# Editing a nanobody against a deazaflavin-dependent oxidoreductase

The target is a nitroreductase family deazaflavin-dependent oxidoreductase from Candidatus Binatus sp.

Target sequence: MASKSFKRLRRVGDRQTLRLTHYGRKTGRPYDVTIWYLVDDDRLYLVSANAARNWVRNVKVRPAISLRVGDEVFDGNVRAITDAQEREKVNRLVERKYWFVIPILRLGRLLRLGRFFASIGIIRDNSIAFEVILADD

Starting nanobody, numbered sequentially along the chain: QLQLVESGGGLVQAGGSLRLSCTASGSTHIMGWFRQGPGKEREFVASISRSGSIKYYVDSVKGRFTISRDNAKNTLYLQMNSLKSEDTAVYYCAAKGITDIDVFRHWGKGTRVTVSS

Co-folded model of the target and the binder:
């Protein structure tokens, strides 16, 4: 059964991005970043096209996070998705939610804009995903 | 528009205790305390998530300071025990408003804490 926190998340409705609060590796200070996320059934995922982003480095060390979706605030913990089958599922969810990126990437390949897309972060070699385990309300 | 007002600062002997309060004019996301000692840059002291479940402290105060909040009163607290002379500073309340995109967009004017030997 879905937790009270997850039911509250569902009432917000689907959004394109969320605002993640992550905590500095050295200081513990909170920092914010806007990122992609995915909801599938009772599970919440965060993704980055670039595993070298500061928030990724931070949550690997300090997995406790807060996030805002719409006007609702949630606390939780992340775990990295390392299983190949689970990661492939997340990849399919990304393609489904952010479907508009696929045609842009295909057009960029056709027009040889790969270097430009990499410079603005659309194409990355080192993507990573996490699941968020929401704290119960 | 969100306003933060600190209180509870004062003069205290080393080893003593003080409790700082900060009242916000509306609902807040994350809240925290910063301090600025004489001749130093402002430094992070502690933060607390909206639910209160995620708390962080700078190492120099860990075990001595406790951050807490009461969302019904829009109030943030810092209980400071076993105070040392190096804790002498102006203490600032900081907050992220519910709709803010960045943490700590809002700051109080500060409350002065002096720890004497």
């Amino acid at each position: 059964m879905a937790s009270k926190s997850f039911k509250r998340l569902r009432r917000v409705g689907d959004r394109q991005t969320l605002r993640l609060t992550h905590y500095g590796r050295k200081t513990g200070r909170p920092y914010d970043v806007t990122i992609w996320y995915l909801v599938d059934d009772d599970r919440l995922y965060l993704v980055s096209a670039n595993a070298a982003r500061n928030w990724v480095r931070n949550v690997k060390v300090r997995p406790a996070i807060s996030l805002r979706v719409g006007d609702e605030v949630f606390d939780g913990n992340v775990r990295a998705i390392t299983d190949a089958q689970e990661r492939e599922k997340v990849n399919r969810l990304v393609e489904r939610k952010y479907w508009f990126v696929i045609p842009i990437l295909r057009l960029g390949r056709l027009l040889r804009l790969g270097r430009f897309f990499a410079s603005i972060g659309i194409i990355r070699d080192n993507s990573i995903a996490f699941e968020v385990i929401l704290a119960d309300d | 528009q969100l306003q933060l007002v600190e209180s509870g600062g004062g003069l205290v002997q080393a080893g003593g205790s003080l409790r700082l309060s900060c009242t916000a004019s509306g609902s807040t996301h994350i809240m925290g305390w910063f301090r600025q000692g004489p001749g130093k840059e402002r430094e992070f002291v502690a933060s607390i998530s909206r639910s209160g479940s995620i708390k962080y402290y700078v190492d120099s105060v860990k075990g001595r300071f406790t951050i807490s909040r009461d969302n019904a009163k829009n109030t943030l607290y810092l209980q400071m025990n076993s105070l040392k002379s190096e804790d002498t500073a102006v203490y600032y309340c900081a907050a992220k408003g519910i709709t803010d995109i960045d943490v700590f967009r809002h700051w109080g004017k500060g409350t002065r804490v002096t720890v004497s030997s």

Every structure and outcome here is a computed view of the interface, not a laboratory measurement.

## 1. Ile98Leu + Asp100Ser

In the starting nanobody, our first incumbent, Ile98 makes a backbone hydrogen bond with target Arg68, which binder Asp100 grazes. The predicted effect of Ile98Leu + Asp100Ser on binding is strongly unfavorable. The mutant cannot be placed reliably on the target, so contacts cannot show which edit is responsible.

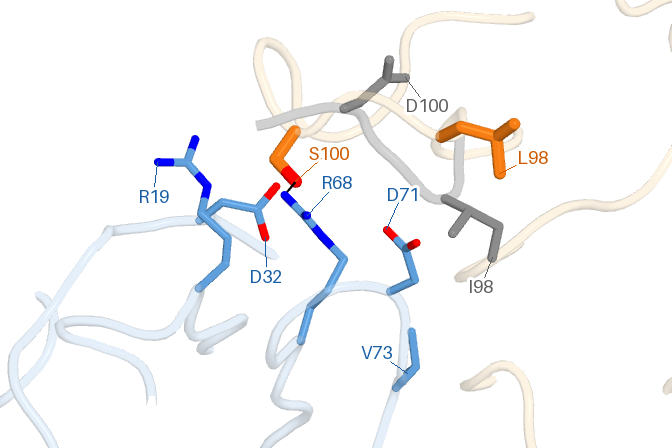
Ile98Leu + Asp100Ser, with old side chains in gray, new ones in orange, and target Arg19, Asp32, Arg68, Asp71 and Val73 in blue. Throughout, dashed lines are the polar contacts of just the one model drawn; the discussion ignores those that don't recur across predictions.

## 2. Arg50Lys + Ile101Asp

Binder Arg50 rests against target Val73, and binder Ile101 makes a backbone hydrogen bond with target Arg19. With Arg50Lys + Ile101Asp in place, predicted binding is stronger than the incumbent's, and both edits carry forward.

Both contacts survive, and Asp101 adds a salt bridge to target Arg68, although binder Ser53 loses its hydrogen bond to target Asp75. The new charge pair may explain the gain, but neither edit is tested alone.

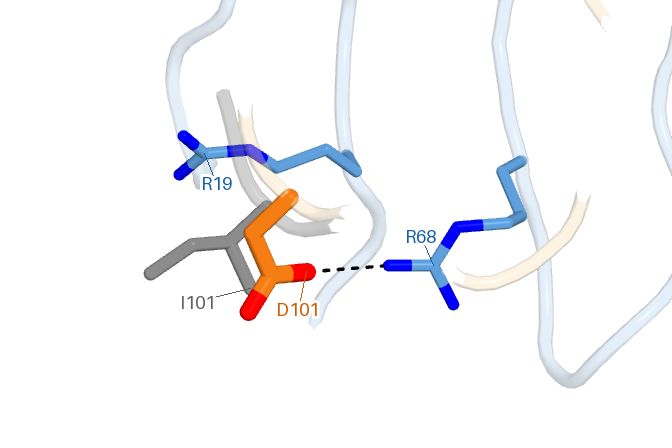
Ile101Asp beside target Arg19 and Arg68.

## 3. Lys96Arg

Binder Lys96 forms a salt bridge with target Asp32. Think of Lys96Arg as a large downgrade to predicted binding. No dependable binding arrangement emerges. Arginine keeps the positive charge, so its greater reach and broader tip may be the difficulty.

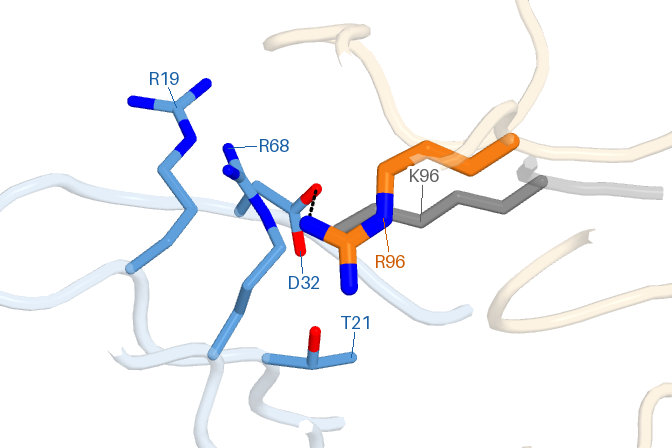
Lys96Arg among target Arg19, Thr21, Asp32 and Arg68.

## 4. His29Phe

Binder His29 lies against target Val73. Modelling His29Phe suggests better binding, and this mutant becomes the incumbent.

Phe29 touches target Ser66 and Leu67 as well as Val73. Its larger, nonpolar ring probably covers this strand surface better, outweighing lost contacts between binder Ile30 and target Pro30, and between binder Ser51 and target Asp75.

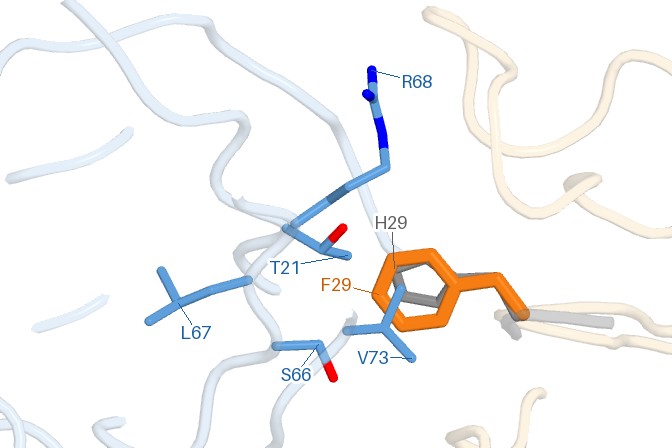
His29Phe with target Thr21, Ser66, Leu67, Arg68 and Val73.

## 5. Val103Gly

Binder Val103 contacts target Pro30, Tyr31 and Asp32. The Val103Gly mutant gains predicted affinity and takes over as incumbent.

Gly103 makes a backbone hydrogen bond with target Asp32, and binder Gly97 gains one with target Arg68. Binder Lys96 now touches target Pro30 and no longer sits close to the target's positive Arg19 and Arg68. Removing a side chain plausibly lets the whole loop settle more comfortably.

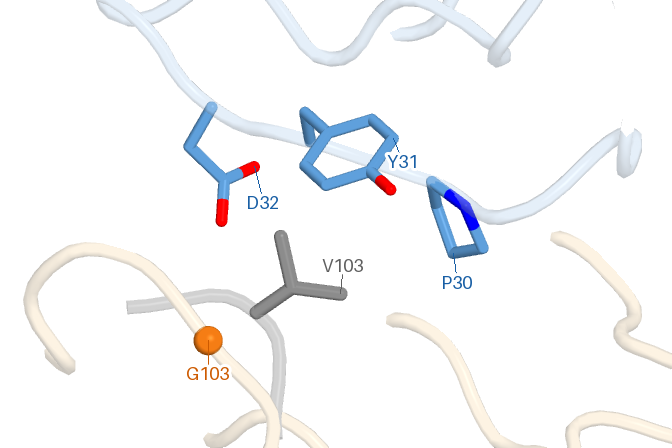
Val103Gly alongside target Pro30, Tyr31 and Asp32.

## 6. Phe29His + Lys50Gly

Binder Phe29 now covers target Ser66, Arg68 and Val73, and binder Lys50 also touches Val73. The Phe29His + Lys50Gly mutant is classified as sharply reducing predicted affinity.

His29 retains only Val73, Gly50 has no lasting contact, and binder Gly97 loses its bond to target Arg68. Thinner coverage around Val73 is a likely cause, though this pair alone cannot apportion the loss.

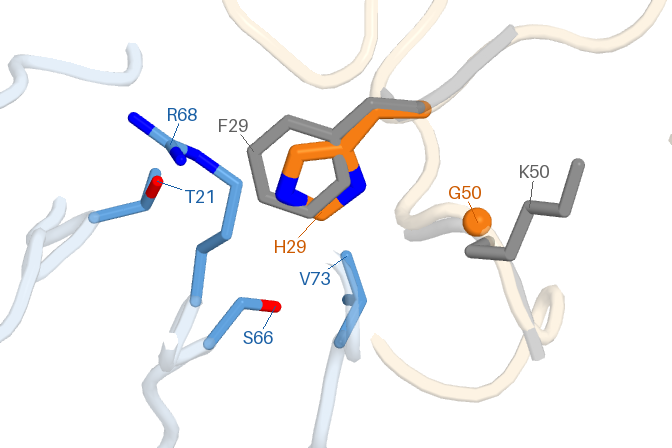
Phe29His + Lys50Gly with target Thr21, Ser66, Arg68 and Val73.

## 7. Phe29Ser + Asp102Ser

Binder Phe29 spans target Ser66, Arg68 and Val73, while binder Asp102 hydrogen-bonds to the backbone of target Asp32 despite their like charges. Evaluated for binding, Phe29Ser + Asp102Ser receives a strongly unfavorable prediction.

Ser29 only brushes Val73, and Ser102 touches Asp32 without the hydrogen bond. Any relief from charge repulsion seems too small to offset losing both ring and bond.

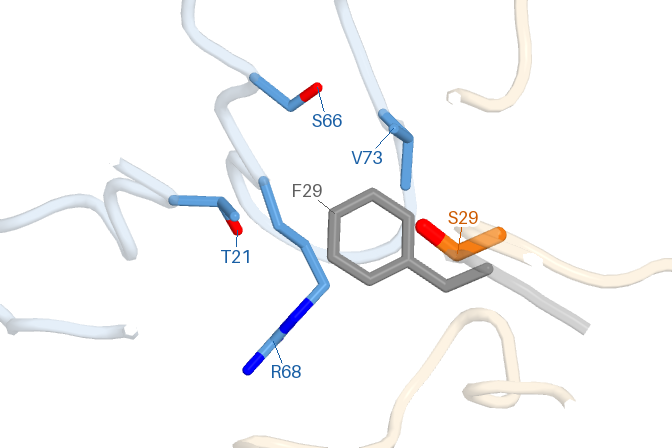
Phe29Ser near target Thr21, Ser66, Arg68 and Val73.

## 8. Phe29Val

Phe29Val alone replaces the binder ring that lies across target Ser66, Arg68 and Val73. With valine in place, predicted binding is far weaker than the incumbent's. The modelled complex is too uncertain to yield contacts. Hydrophobicity alone appears insufficient here, perhaps because a short, branched side chain cannot cover what a flat ring does.

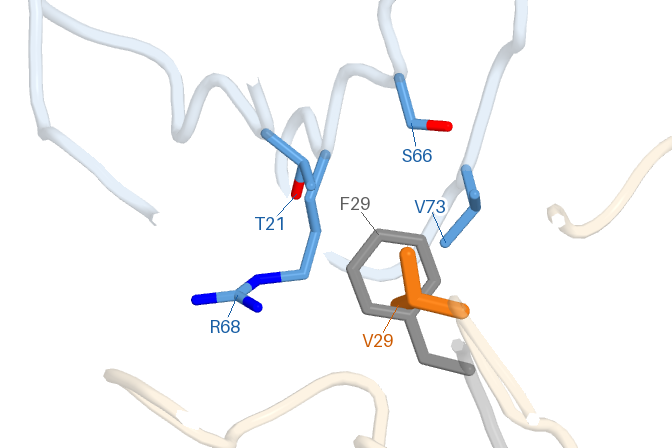
Phe29Val with target Thr21, Ser66, Arg68 and Val73.

## 9. Ile98Tyr + Asp102Val

Binder Ile98 makes backbone hydrogen bonds with target Arg19 and Arg68 and touches target Asp71 and Val73. Binder Asp102 bonds to the backbone of target Asp32. Think of Ile98Tyr + Asp102Val as a major downgrade to expected binding.

Tyr98 keeps only Val73, and Val102 merely skims Arg19 and Asp32. The lost backbone bonds suggest a displaced loop, which either edit could cause.

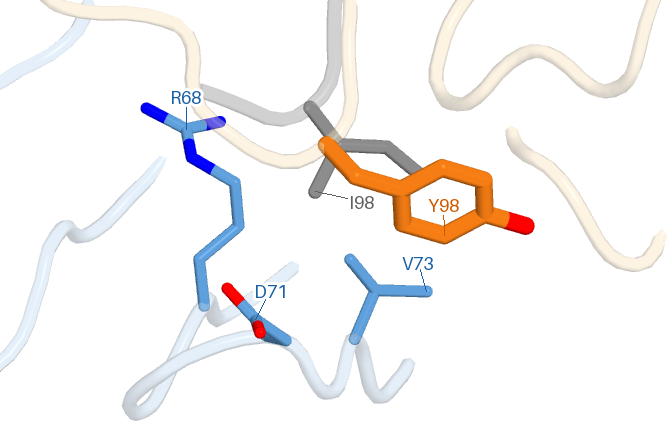
Ile98Tyr beside target Arg68, Asp71 and Val73.

## 10. Lys50Gly

Lys50Gly, now on its own, removes a binder side chain that leans on target Val73. The calculation suggests poorer binding.

Gly50 makes no consistent target contact, so lost packing or added flexibility may be the cost. The drop is smaller than for mutant 6, implying that Phe29His contributes to that loss.

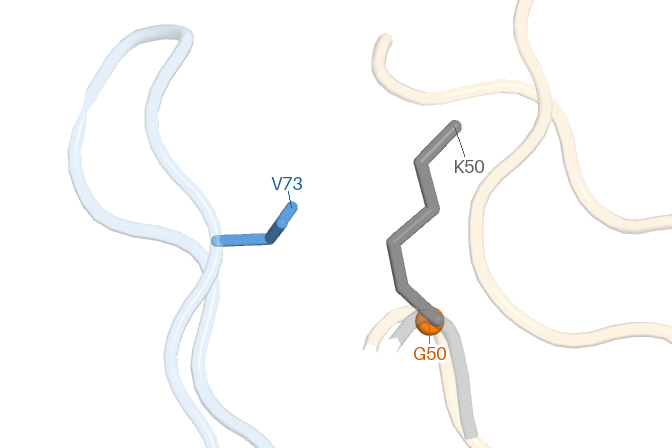
Lys50Gly next to target Val73.

## 11. Ile98Glu

Binder Ile98 sits against target Asp71 and Val73, with backbone bonds to target Arg19 and Arg68. The Ile98Glu mutant suffers a large loss of predicted affinity.

Its placement on the target is unresolved. Despite the nearby arginines, a carboxylate probably fits poorly between acidic Asp71 and nonpolar Val73.

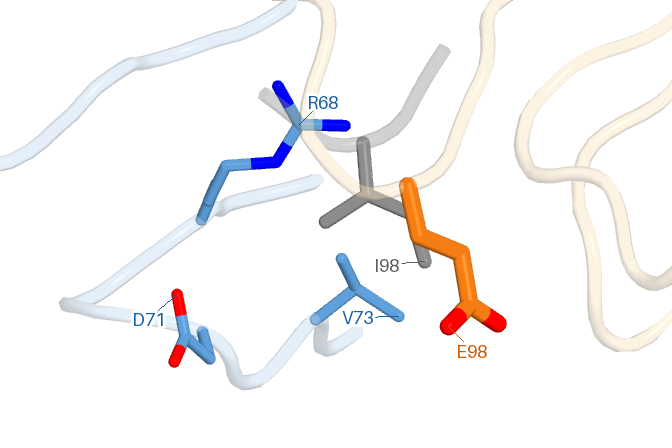
Ile98Glu with target Arg68, Asp71 and Val73.

## 12. Ile54Leu

Binder Ile54 nestles against target Tyr23, Ala64, Ile65 and Asp75. The prediction classifies Ile54Leu as strongly affinity-reducing.

Leu54 loses Tyr23 and keeps the rest. These side chains are isomers, so the position of the branch probably matters, although the modest contact change does not fully explain so large a drop.

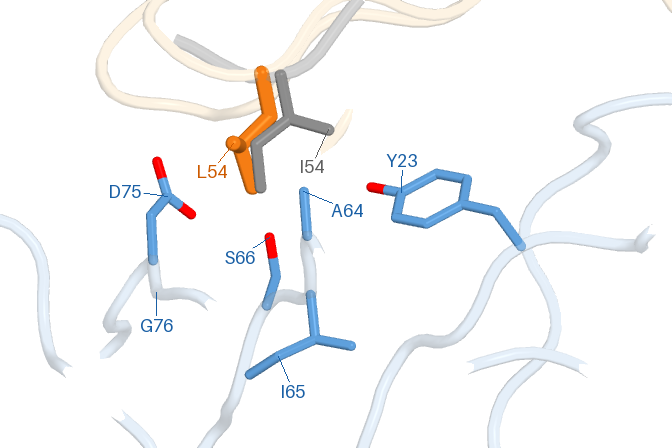
Ile54Leu among target Tyr23, Ala64, Ile65 and Asp75.

## 13. Lys96Arg

Lys96Arg returns on an incumbent that now carries Phe29 and Gly103. Here binder Lys96 touches target Pro30 and forms a salt bridge with target Asp32. The computed verdict on binding is unfavorable.

Arg96 keeps the salt bridge and hydrogen-bonds to the Pro30 backbone, but approaches the target's positive Arg68. Binder Gly97 and Asp100 lose backbone bonds to target Arg68 and Arg19, respectively. The bulkier cation seems to unsettle its loop.

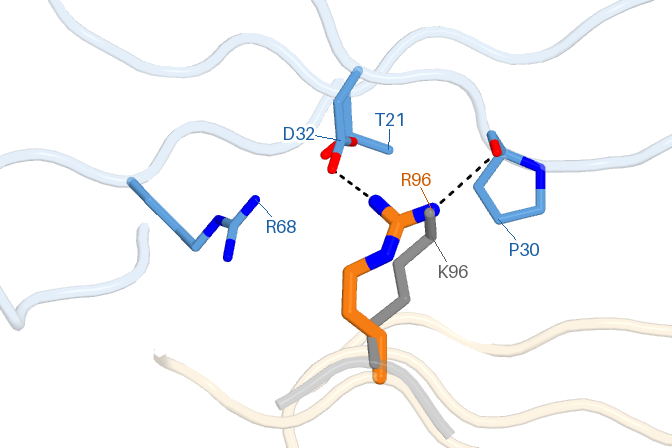
Lys96Arg with target Thr21, Pro30, Asp32 and Arg68.

## 14. Phe29Trp + Asp100Tyr

Binder Phe29 contacts target Ser66, Arg68 and Val73, and binder Asp100 has backbone bonds with target Arg19 and Arg68. With Phe29Trp + Asp100Tyr in place, modelled binding is much weaker than the incumbent's.

Trp29 additionally reaches target Arg19 and Leu67, but Tyr100 hardly meets Arg68, and binder Gly97 and Ile98 lose their backbone bonds to that arginine. Either bulky replacement could be dislodging the loop, at a cost the wider contact apparently cannot repay.

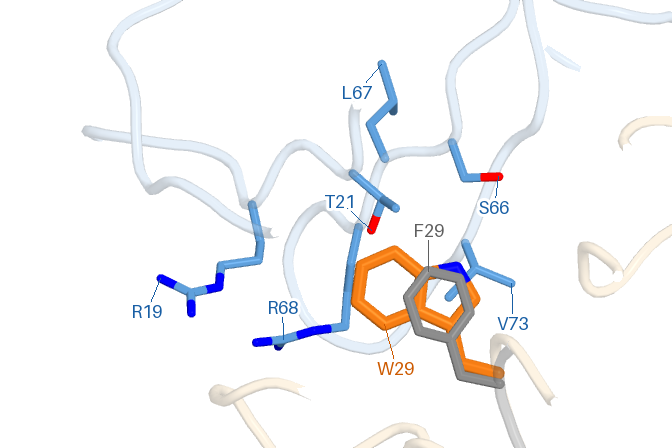
Phe29Trp amid target Arg19, Thr21, Ser66, Leu67, Arg68 and Val73.

## 15. Ser53Tyr + Asp101Lys

Binder Ser53 hydrogen-bonds to target Asp75 in this incumbent, while binder Asp101 now only grazes target Asp32. Think of Ser53Tyr + Asp101Lys as roughly neutral for predicted binding, so the incumbent stays.

Tyr53 spreads over target Asp75, Gly76, Asn77 and Ala135, bonding to Asn77 instead of Asp75. Lys101 scarcely reaches target Arg19. Gains and losses may cancel, and the charge reversal is perhaps tolerated because Asp101's earlier salt bridge is already gone.

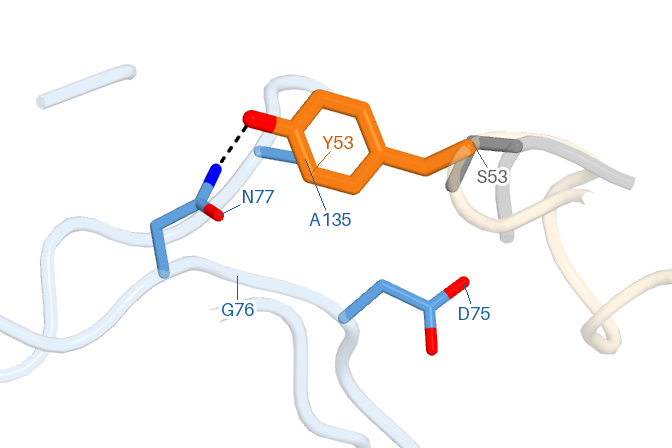
Ser53Tyr beside target Asp75, Gly76, Asn77 and Ala135.

## 16. Thr99Asn

Binder Thr99 makes a backbone hydrogen bond with target Arg19. Modelling Thr99Asn suggests better binding, and the edit joins the incumbent.

Asn99 keeps that bond, while binder Asp100 loses its own to Arg19. Binder Lys96 and Ile98 gain packing against target Asp32 and Arg68, respectively. Position 99's own contacts do not explain the gain, but asparagine may allow a better loop shape than beta-branched threonine.

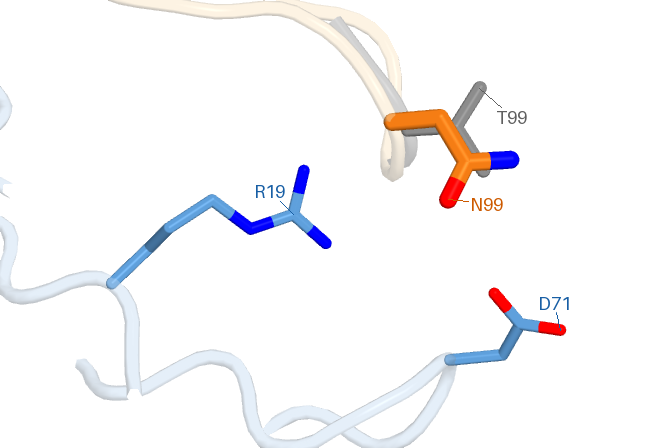
Thr99Asn near target Arg19 and Asp71.

## 17. Ile30Leu

Binder Ile30 rests on target Thr21 and Pro30. The Ile30Leu mutant loses predicted affinity.

Leu30 retains only Pro30. Binder Phe34 also parts from target Arg29, and binder Phe44 and Ser47 from target Pro30, suggesting that the changed branching shifts how this face of the nanobody sits.

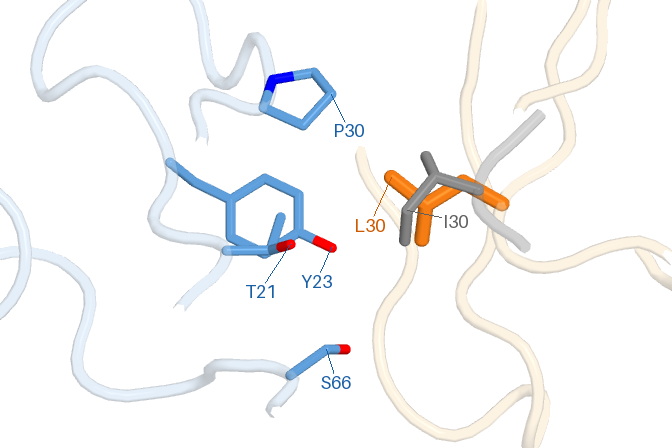
Ile30Leu with target Thr21, Tyr23, Pro30 and Ser66.

## The resulting design and what the target wants

The best design carries His29Phe + Arg50Lys + Thr99Asn + Ile101Asp + Val103Gly. It is predicted to bind far better than the starting nanobody, and its interface is modelled with confidence.

Final sequence: QLQLVESGGGLVQAGGSLRLSCTASGSTFIMGWFRQGPGKEREFVASISKSGSIKYYVDSVKGRFTISRDNAKNTLYLQMNSLKSEDTAVYYCAAKGINDDDGFRHWGKGTRVTVSS

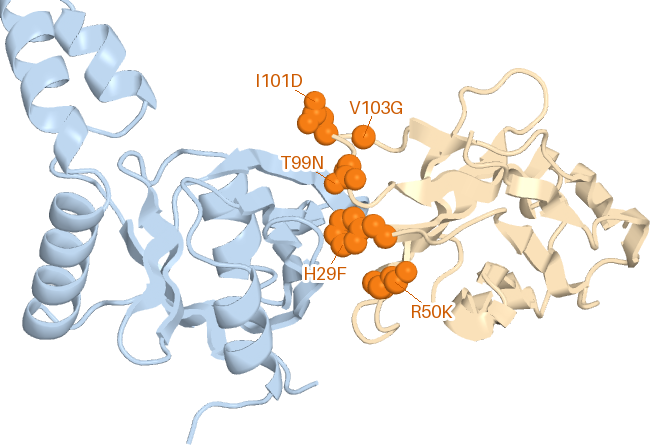
The whole final complex, with the target pale blue, the binder pale orange, and side chains that differ from the start as orange spheres.

The predictions favor nonpolar side chains of particular shapes. Phenylalanine suits binder position 29, over target Ser66, Arg68 and Val73. Isoleucine suits position 30 against target Thr21 and Pro30, position 54 against target Tyr23, Ala64 and Ile65, and position 98 against target Asp71 and Val73. Binder Phe34, Phe44, Tyr56 and Phe104, never edited here, add aromatic contacts along target Gly28 to Pro30.

Among polar contacts, the predictions favor lysine at binder position 96, paired with target Asp32, and a loop at 97 to 100 that makes backbone bonds with target Arg19 and Arg68. Binder Asn99 and Gly103 appear to help seat that loop. Binder Asp102 bonds to the backbone of target Asp32, and binder serines 49, 51 and 53 bond to target Asp75, though positions 53 and 101 tolerate a joint change.

In the binder, the predictions argue against smaller side chains at 29, glycine at 50, glutamate at 98, and bulky combinations that disrupt the loop's backbone bonds. They also disfavor swaps that look conservative: leucine at 30 or 54, and arginine at 96.